User: The target is Syntaxin-12 from Trichinella.

Target sequence: MEERGIDRSWNYQTDSSDERGKDFNRLSQLVSTQISKISQNVATIQRMVAQLGTTQDSEHLRQNLHEIQHFTHTLSQTTMESLKNLSSLPSPSNASEQRQWKLQRERLTNDFSVVLNNFQAVQRSAAQKEKVSVLRARVDSGIGGNPFNENASELNANVVYDGI

Starting binder sequence: SAAEFALLRLLLIEFYFGEPGSLERLEEAARRAKNPEFRRQLQEILEAYKRGELTPEEVFSRMNKAIQEFQAEDEEEEARRAA

Model: All structures and effects described here are a model's predictions, plausible but not confirmed by measurement.

User: What does I13M/E57D do to the starting binder?

Model: The mutant is a better predicted binder and becomes the baseline. In binder helix 1, Ile13 rests against target Met80, Phe112 and Leu116; the more flexible Met13 keeps the latter two and trades Met80 for Ser113. Binder Phe17 gains target Phe112, while binder Glu19 leaves Met80. In helix 4, Asp57 grazes target Gln120, as glutamate does, and also Arg124. Either substitution could account for the gain.

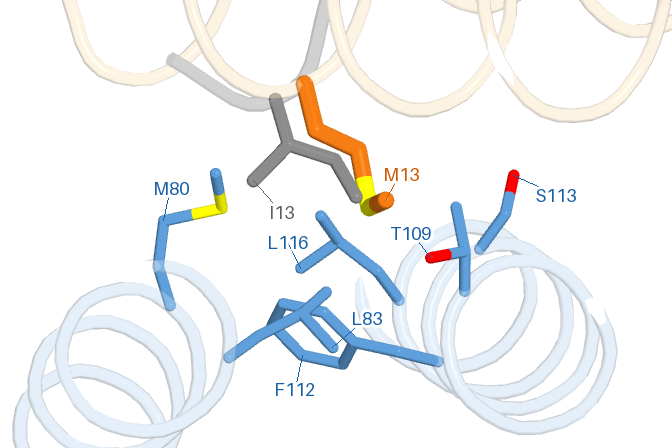
I13M near target Met80, Phe112, Ser113 and Leu116, with the old side chain gray, the new one orange and target residues blue. Each close-up shows one of several predicted models, with close polar atoms joined by dashes; the text follows the consensus of the predictions, so the two can differ.

User: What about M13I/N64H?

Model: It outperforms the baseline in silico, and both substitutions carry forward. The restored Ile13 reaches target Met80 as well as Phe112, Ser113 and Leu116. In helix 4, His64 keeps asparagine's hydrogen bond to target Ser113 and also lies against Ser113, Val114 and Asn117. A ring that both bonds and covers surface plausibly helps, though its effect is not isolated.

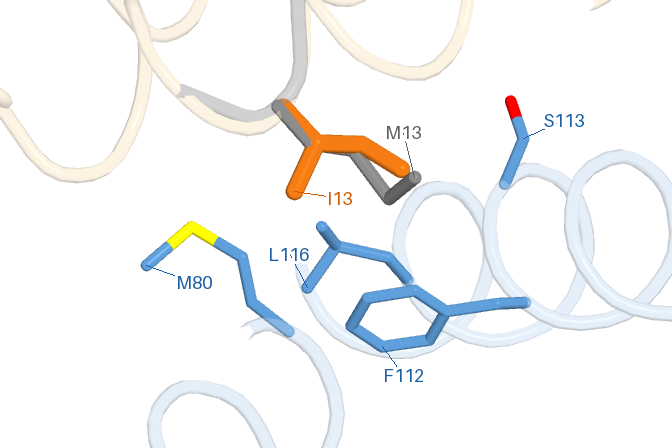
M13I beside target Met80, Phe112, Ser113 and Leu116, with the old binder overlaid on the new pose.

User: How does R9F/Y16F/F60D fare?

Model: The modelled interaction gets much weaker, and the binder sits differently. In helix 1, Phe9 loses arginine's hydrogen bond to target Asn110 and lies by Leu116 and Asn117. Binder residue 16 moves from target Leu116 and Gln120 to Gln123, Arg124 and Ala127. In helix 4, Asp60 hydrogen-bonds to target Gln120 and pairs with Arg124, but gives up phenylalanine's hydrophobic contact with Leu116. The new polar contacts apparently cannot offset the losses.

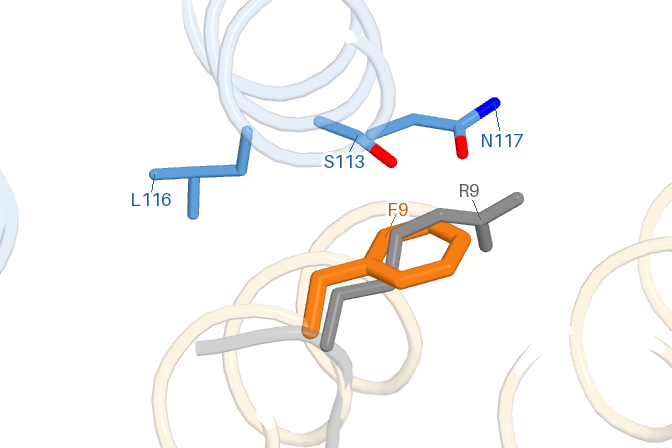
R9F with target Ser113, Leu116 and Asn117, the old binder superimposed on the new pose.

User: And A6S/R9L/H64F?

Model: This is a far poorer predicted binder. Ser6 in helix 1 meets target Glu106 just as alanine does. Leu9 keeps target Ser113 but loses Asn110, and Phe64 covers the same residues as histidine without bonding to Ser113. The missing hydrogen bonds suggest that purely hydrophobic side chains suit this polar patch badly.

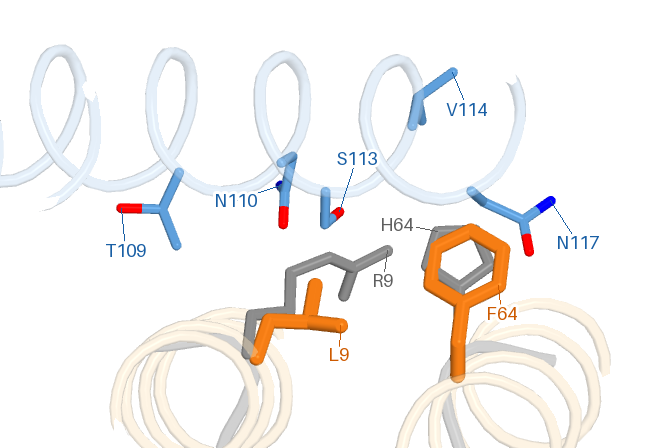
R9L and H64F opposite target Asn110, Ser113, Val114 and Asn117.

User: What happens with A3V/L54F?

Model: It underperforms heavily in silico. Ala3 in helix 1 skims target Lys102 and Glu106, whereas Val3 skims Met80 and Thr109 in a shifted pose, and binder Arg9 loses its bond to target Asn110. Binder loop residue 54 has no lasting target contact in either form. The contacts do not explain why the pose moves.

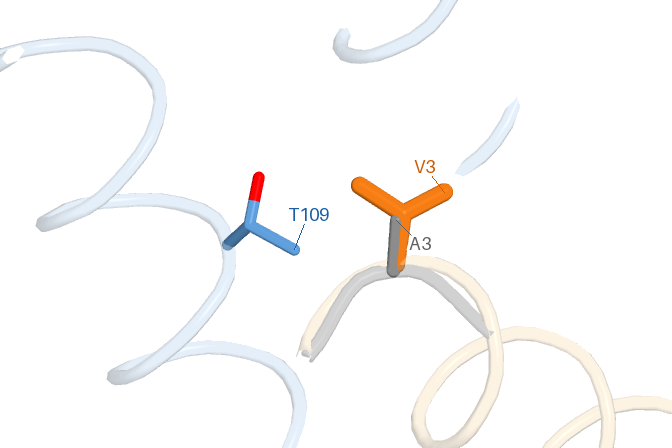
A3V near target Thr109, with the old binder overlaid on the new pose.

User: What is the effect of A6G/F17Q/E53I?

Model: The modelled interaction becomes far weaker, and the binder cannot be placed reliably. In the baseline, Phe17 of helix 1 nestles among target His73, Ser76, Gln77, Met80 and Leu116, Ala6 meets target Glu106, and binder loop residue Glu53 has no stable partner on the target. Losing the aromatic ring may remove an anchor, and glycine may loosen the helix.

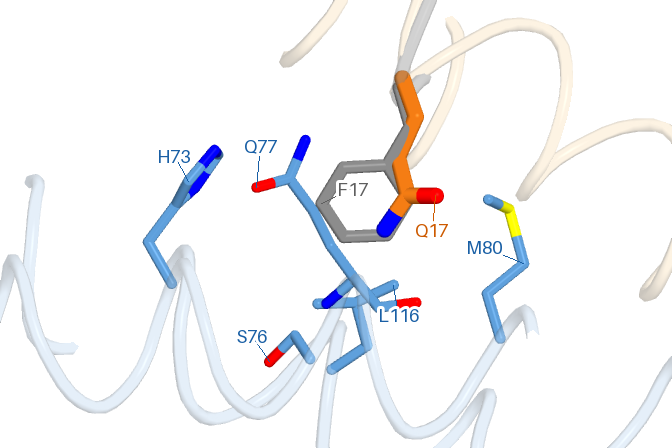
F17Q placed on the earlier design's pose, among target His73, Ser76, Gln77, Met80 and Leu116.

User: How about E19A/S61A?

Model: The mutant is a much poorer predicted binder. Glu19, in a binder loop, lies against target Met80 and forms a salt bridge with Lys84, despite the like charge of nearby Glu81. Ala19 loses these contacts. Residue 61 in helix 4 only brushes the target before and after, so the loop substitution is the likelier cause.

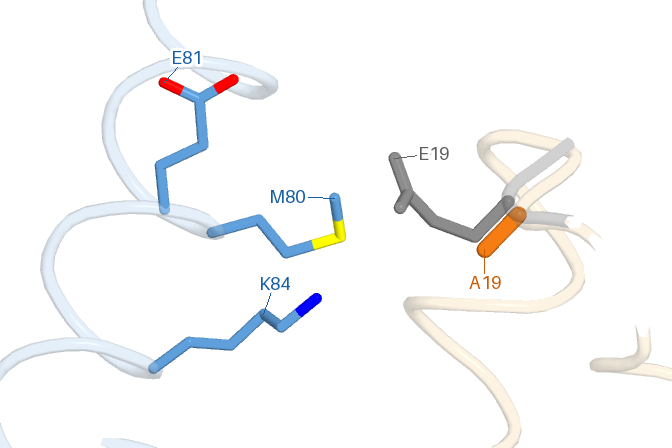
E19A beside target Met80, Glu81 and Lys84.

User: What does I13V/Y49F/H64W give?

Model: It greatly underperforms in silico, with no dependable bound arrangement. Valine may be too short to fill Ile13's place among target Met80, Phe112 and Leu116, and tryptophan too bulky for His64's place at target Ser113. Tyr49 in binder helix 3 makes no consistent target contact. The three effects cannot be separated.

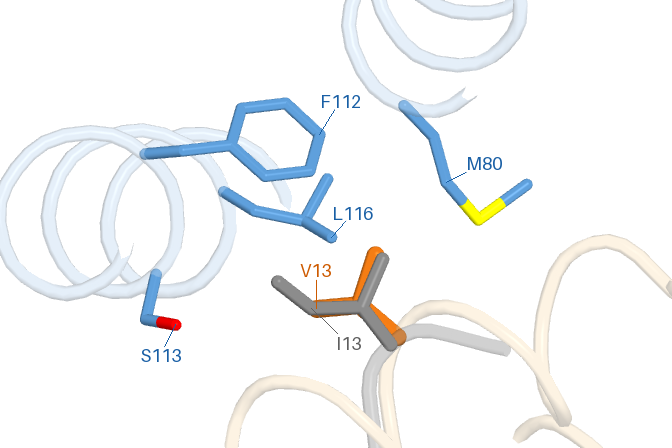
I13V with target Met80, Phe112, Ser113 and Leu116.

User: And R9L/H64S?

Model: The modelled interaction weakens sharply. Leu9 touches target Thr109, Asn110 and Ser113 but cannot make arginine's hydrogen bond. Ser64 bonds to target Asn117 instead of Ser113 and lacks the ring's broad contact. This suggests that contact alone at binder position 9, a hydrogen bond alone at 64, or both fall short.

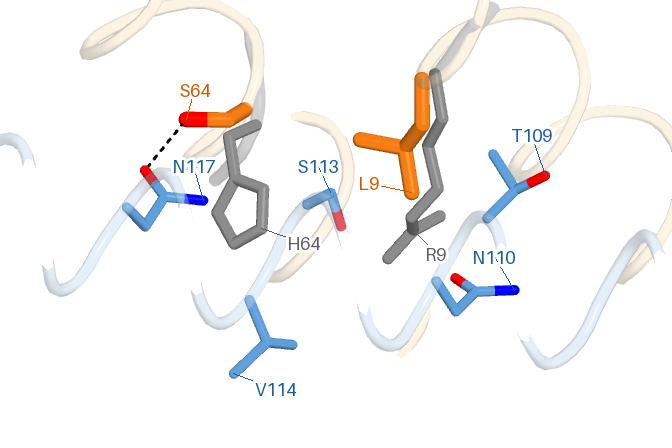
R9L and H64S facing target Thr109, Asn110, Ser113, Val114 and Asn117.

User: How does E14Q/E53N compare?

Model: It is a far poorer predicted binder than the baseline. Glu14 in helix 1 lightly touches target Met80 and Lys84, while Gln14 grazes only Met80. Binder residue 53 stays off the interface. Lost attraction to Lys84 might contribute, but such small contact changes do not explain so large a drop.

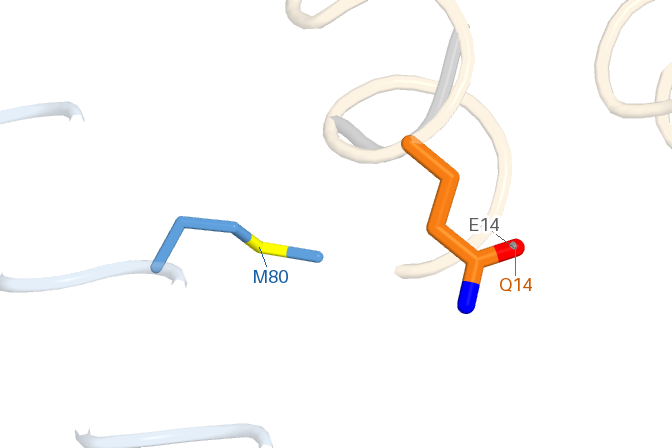
E14Q near target Met80, with the old binder superimposed on the new pose.

User: What about A6N/R9Q/E19Y?

Model: In silico it underperforms by a wide margin. Asn6 still meets target Glu106, Gln9 keeps the hydrogen bond to target Asn110 but loses Ser113, and binder Gln68 also bonds to Asn110. Tyr19 bonds to target Glu81 and leans on Lys84, giving up the salt bridge and Met80. With hydrogen bonds plentiful, the lost charges at binder positions 9 and 19 may be what matters.

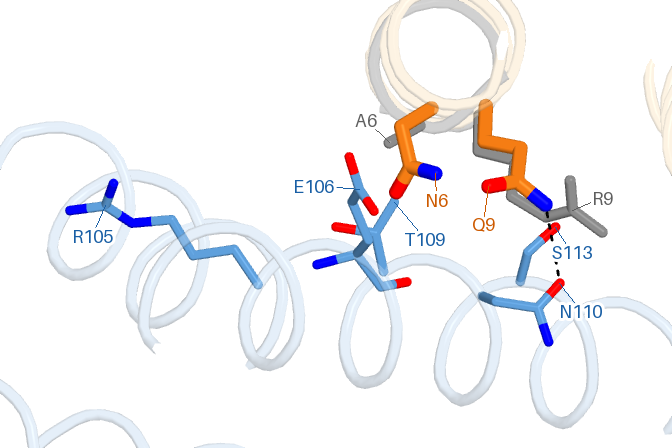
R9Q and A6N near target Glu106, Thr109, Asn110 and Ser113.

User: What comes of A3V/F17H?

Model: A much poorer predicted binder results, and its placement is uncertain. Histidine is smaller and more polar than Phe17, so it probably fits less well against target Met80 and Leu116. However, Val3, which replaces an alanine at the edge of the interface, also appears in the weaker A3V/L54F mutant and may share the blame.

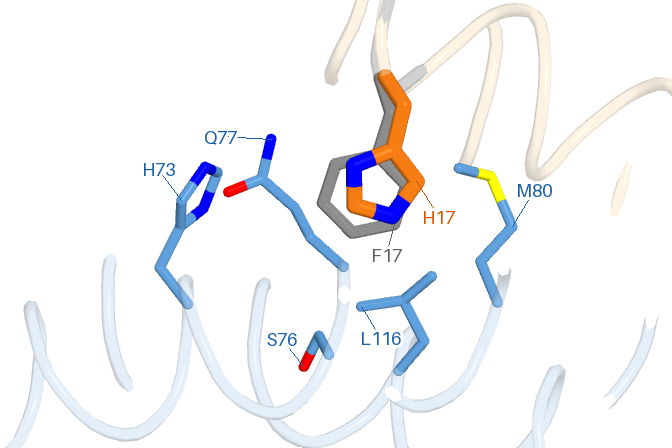
F17H overlaid on the earlier design's pose, with target His73, Ser76, Gln77, Met80 and Leu116.

User: And A6Y/E19A/E58D?

Model: The modelled interaction gets far weaker. Tyr6 extends alanine's contact with target Glu106 to Arg105 and Thr109, and residue 58 in helix 4 stays clear of the target. Ala19 again forfeits target Met80 and the Lys84 salt bridge, while binder Phe60 loses target Gln120. The repeat points toward Glu19 being important, without proving it.

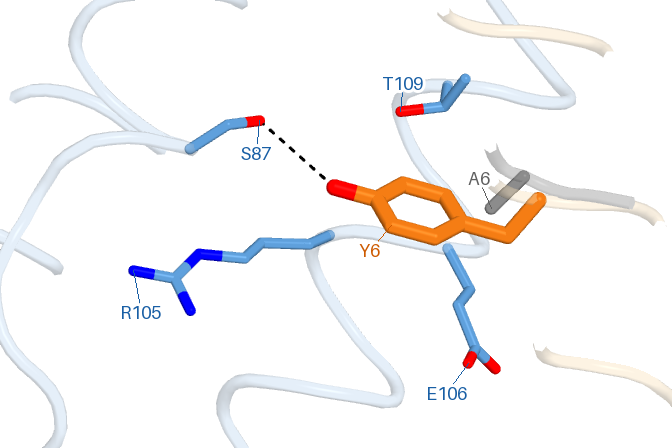
A6Y with target Ser87, Arg105, Glu106 and Thr109.

User: How does A6S/E14L/Q68K fare?

Model: It outperforms the baseline in silico and takes its place. Where Glu14 only grazes target Met80 and Lys84, Leu14 settles against both, and binder Leu10 gains target Leu83. Leucine plausibly suits methionine and the hydrocarbon stem of lysine, making up for the lost charge in a way glutamine cannot. Ser6 keeps target Glu106, and residue 68 in helix 4 has no persistent contact either way. Leu14 is thus the likeliest contributor, though it is not tested alone.

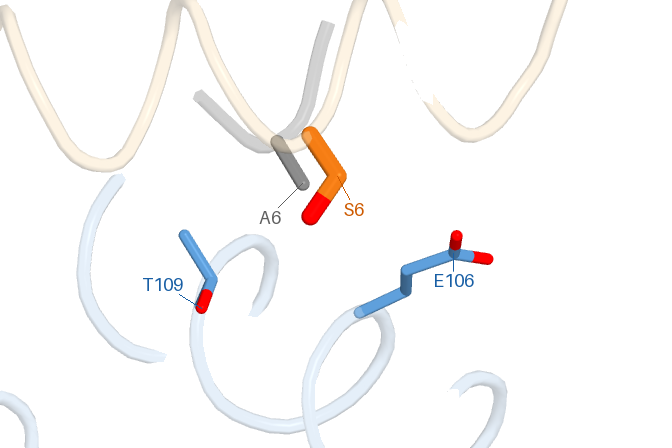
A6S beside target Glu106 and Thr109.

User: What does Y16S/D57Y do?

Model: Predicted binding is about the same, so the baseline stays. Ser16 drops tyrosine's contact with target Gln120, while Tyr57 turns aspartate's light touch on Gln120 into close contact and a hydrogen bond to its backbone. The loss and gain may cancel, or neither may matter much.

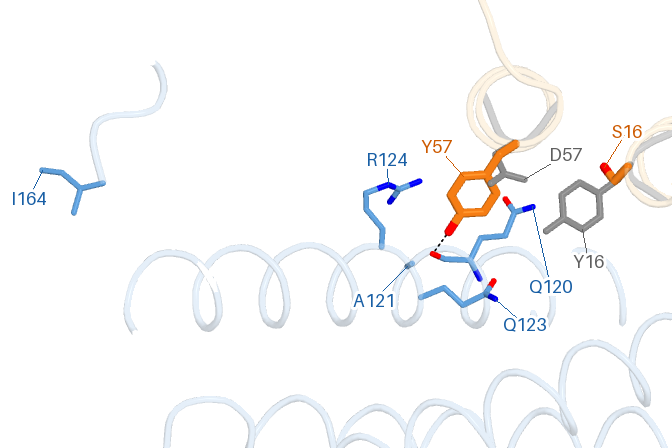
D57Y and Y16S near target Gln120, Ala121, Gln123 and Arg124.

User: And E4M/L46I?

Model: The modelled interaction is essentially unchanged, and neither substitution is kept. Binder residues 4, in helix 1, and 46, in helix 3, make no sustained target contact before or after, which fits the neutral result.

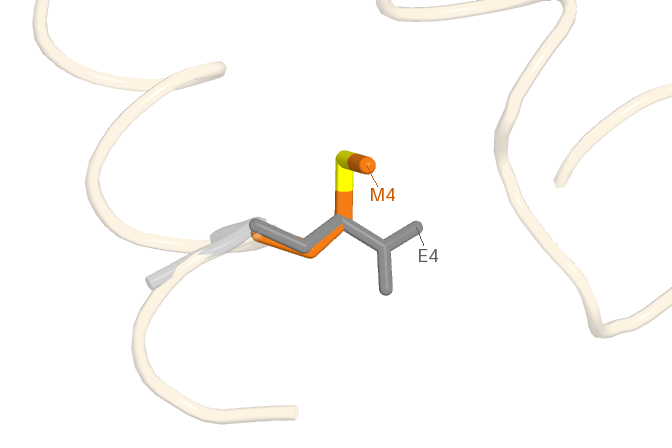
E4M, with no target residue near enough to draw.

User: Which design is best overall?

Model: The one carrying A6S/E14L/E57D/N64H/Q68K relative to the start. It is a far better predicted binder than the starting design, with a confidently modelled interface.

Final sequence: SAAEFSLLRLLLILFYFGEPGSLERLEEAARRAKNPEFRRQLQEILEAYKRGELTPDEVFSRMHKAIKEFQAEDEEEEARRAA

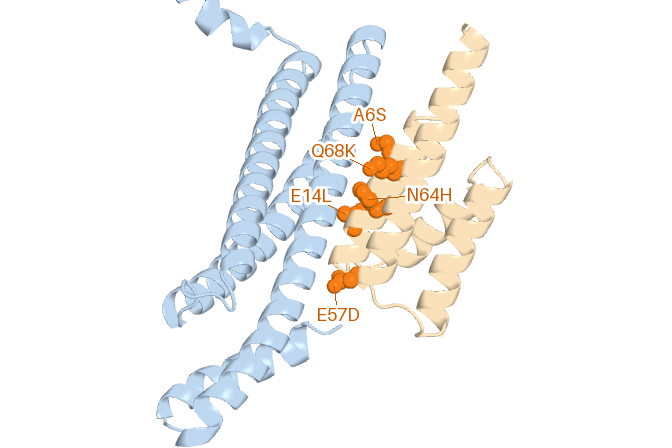
The whole final complex, with the target pale blue, the binder pale orange and side chains that differ from the start as orange spheres.

User: What does this target want from a binder?

Model: The predictions favor a hydrophobic center flanked by specific polar contacts, although every mutant combines substitutions, so individual roles are inferred. Binder Leu10, Ile13, Leu14 and Phe17 cover the target patch of Met80, Leu83, Phe112 and Leu116, with binder Phe60 extending the cover toward target Gln120. Methionine is also tolerated at 13.

Around that center, the model prefers arginine at binder position 9 to bond with target Asn110, glutamate at 19 to pair with target Lys84, and histidine at 64 to bond with target Ser113 while covering Val114 and Asn117. Binder positions 4 and 46 appear permissive, as do 16 and 57 when changed together.

The predictions argue against purely hydrophobic residues at 9 or 64, a much smaller or larger residue at 64, polar replacements for Phe17 or Phe60, valine at 3 or 13, and removing the charge at 9 or 19.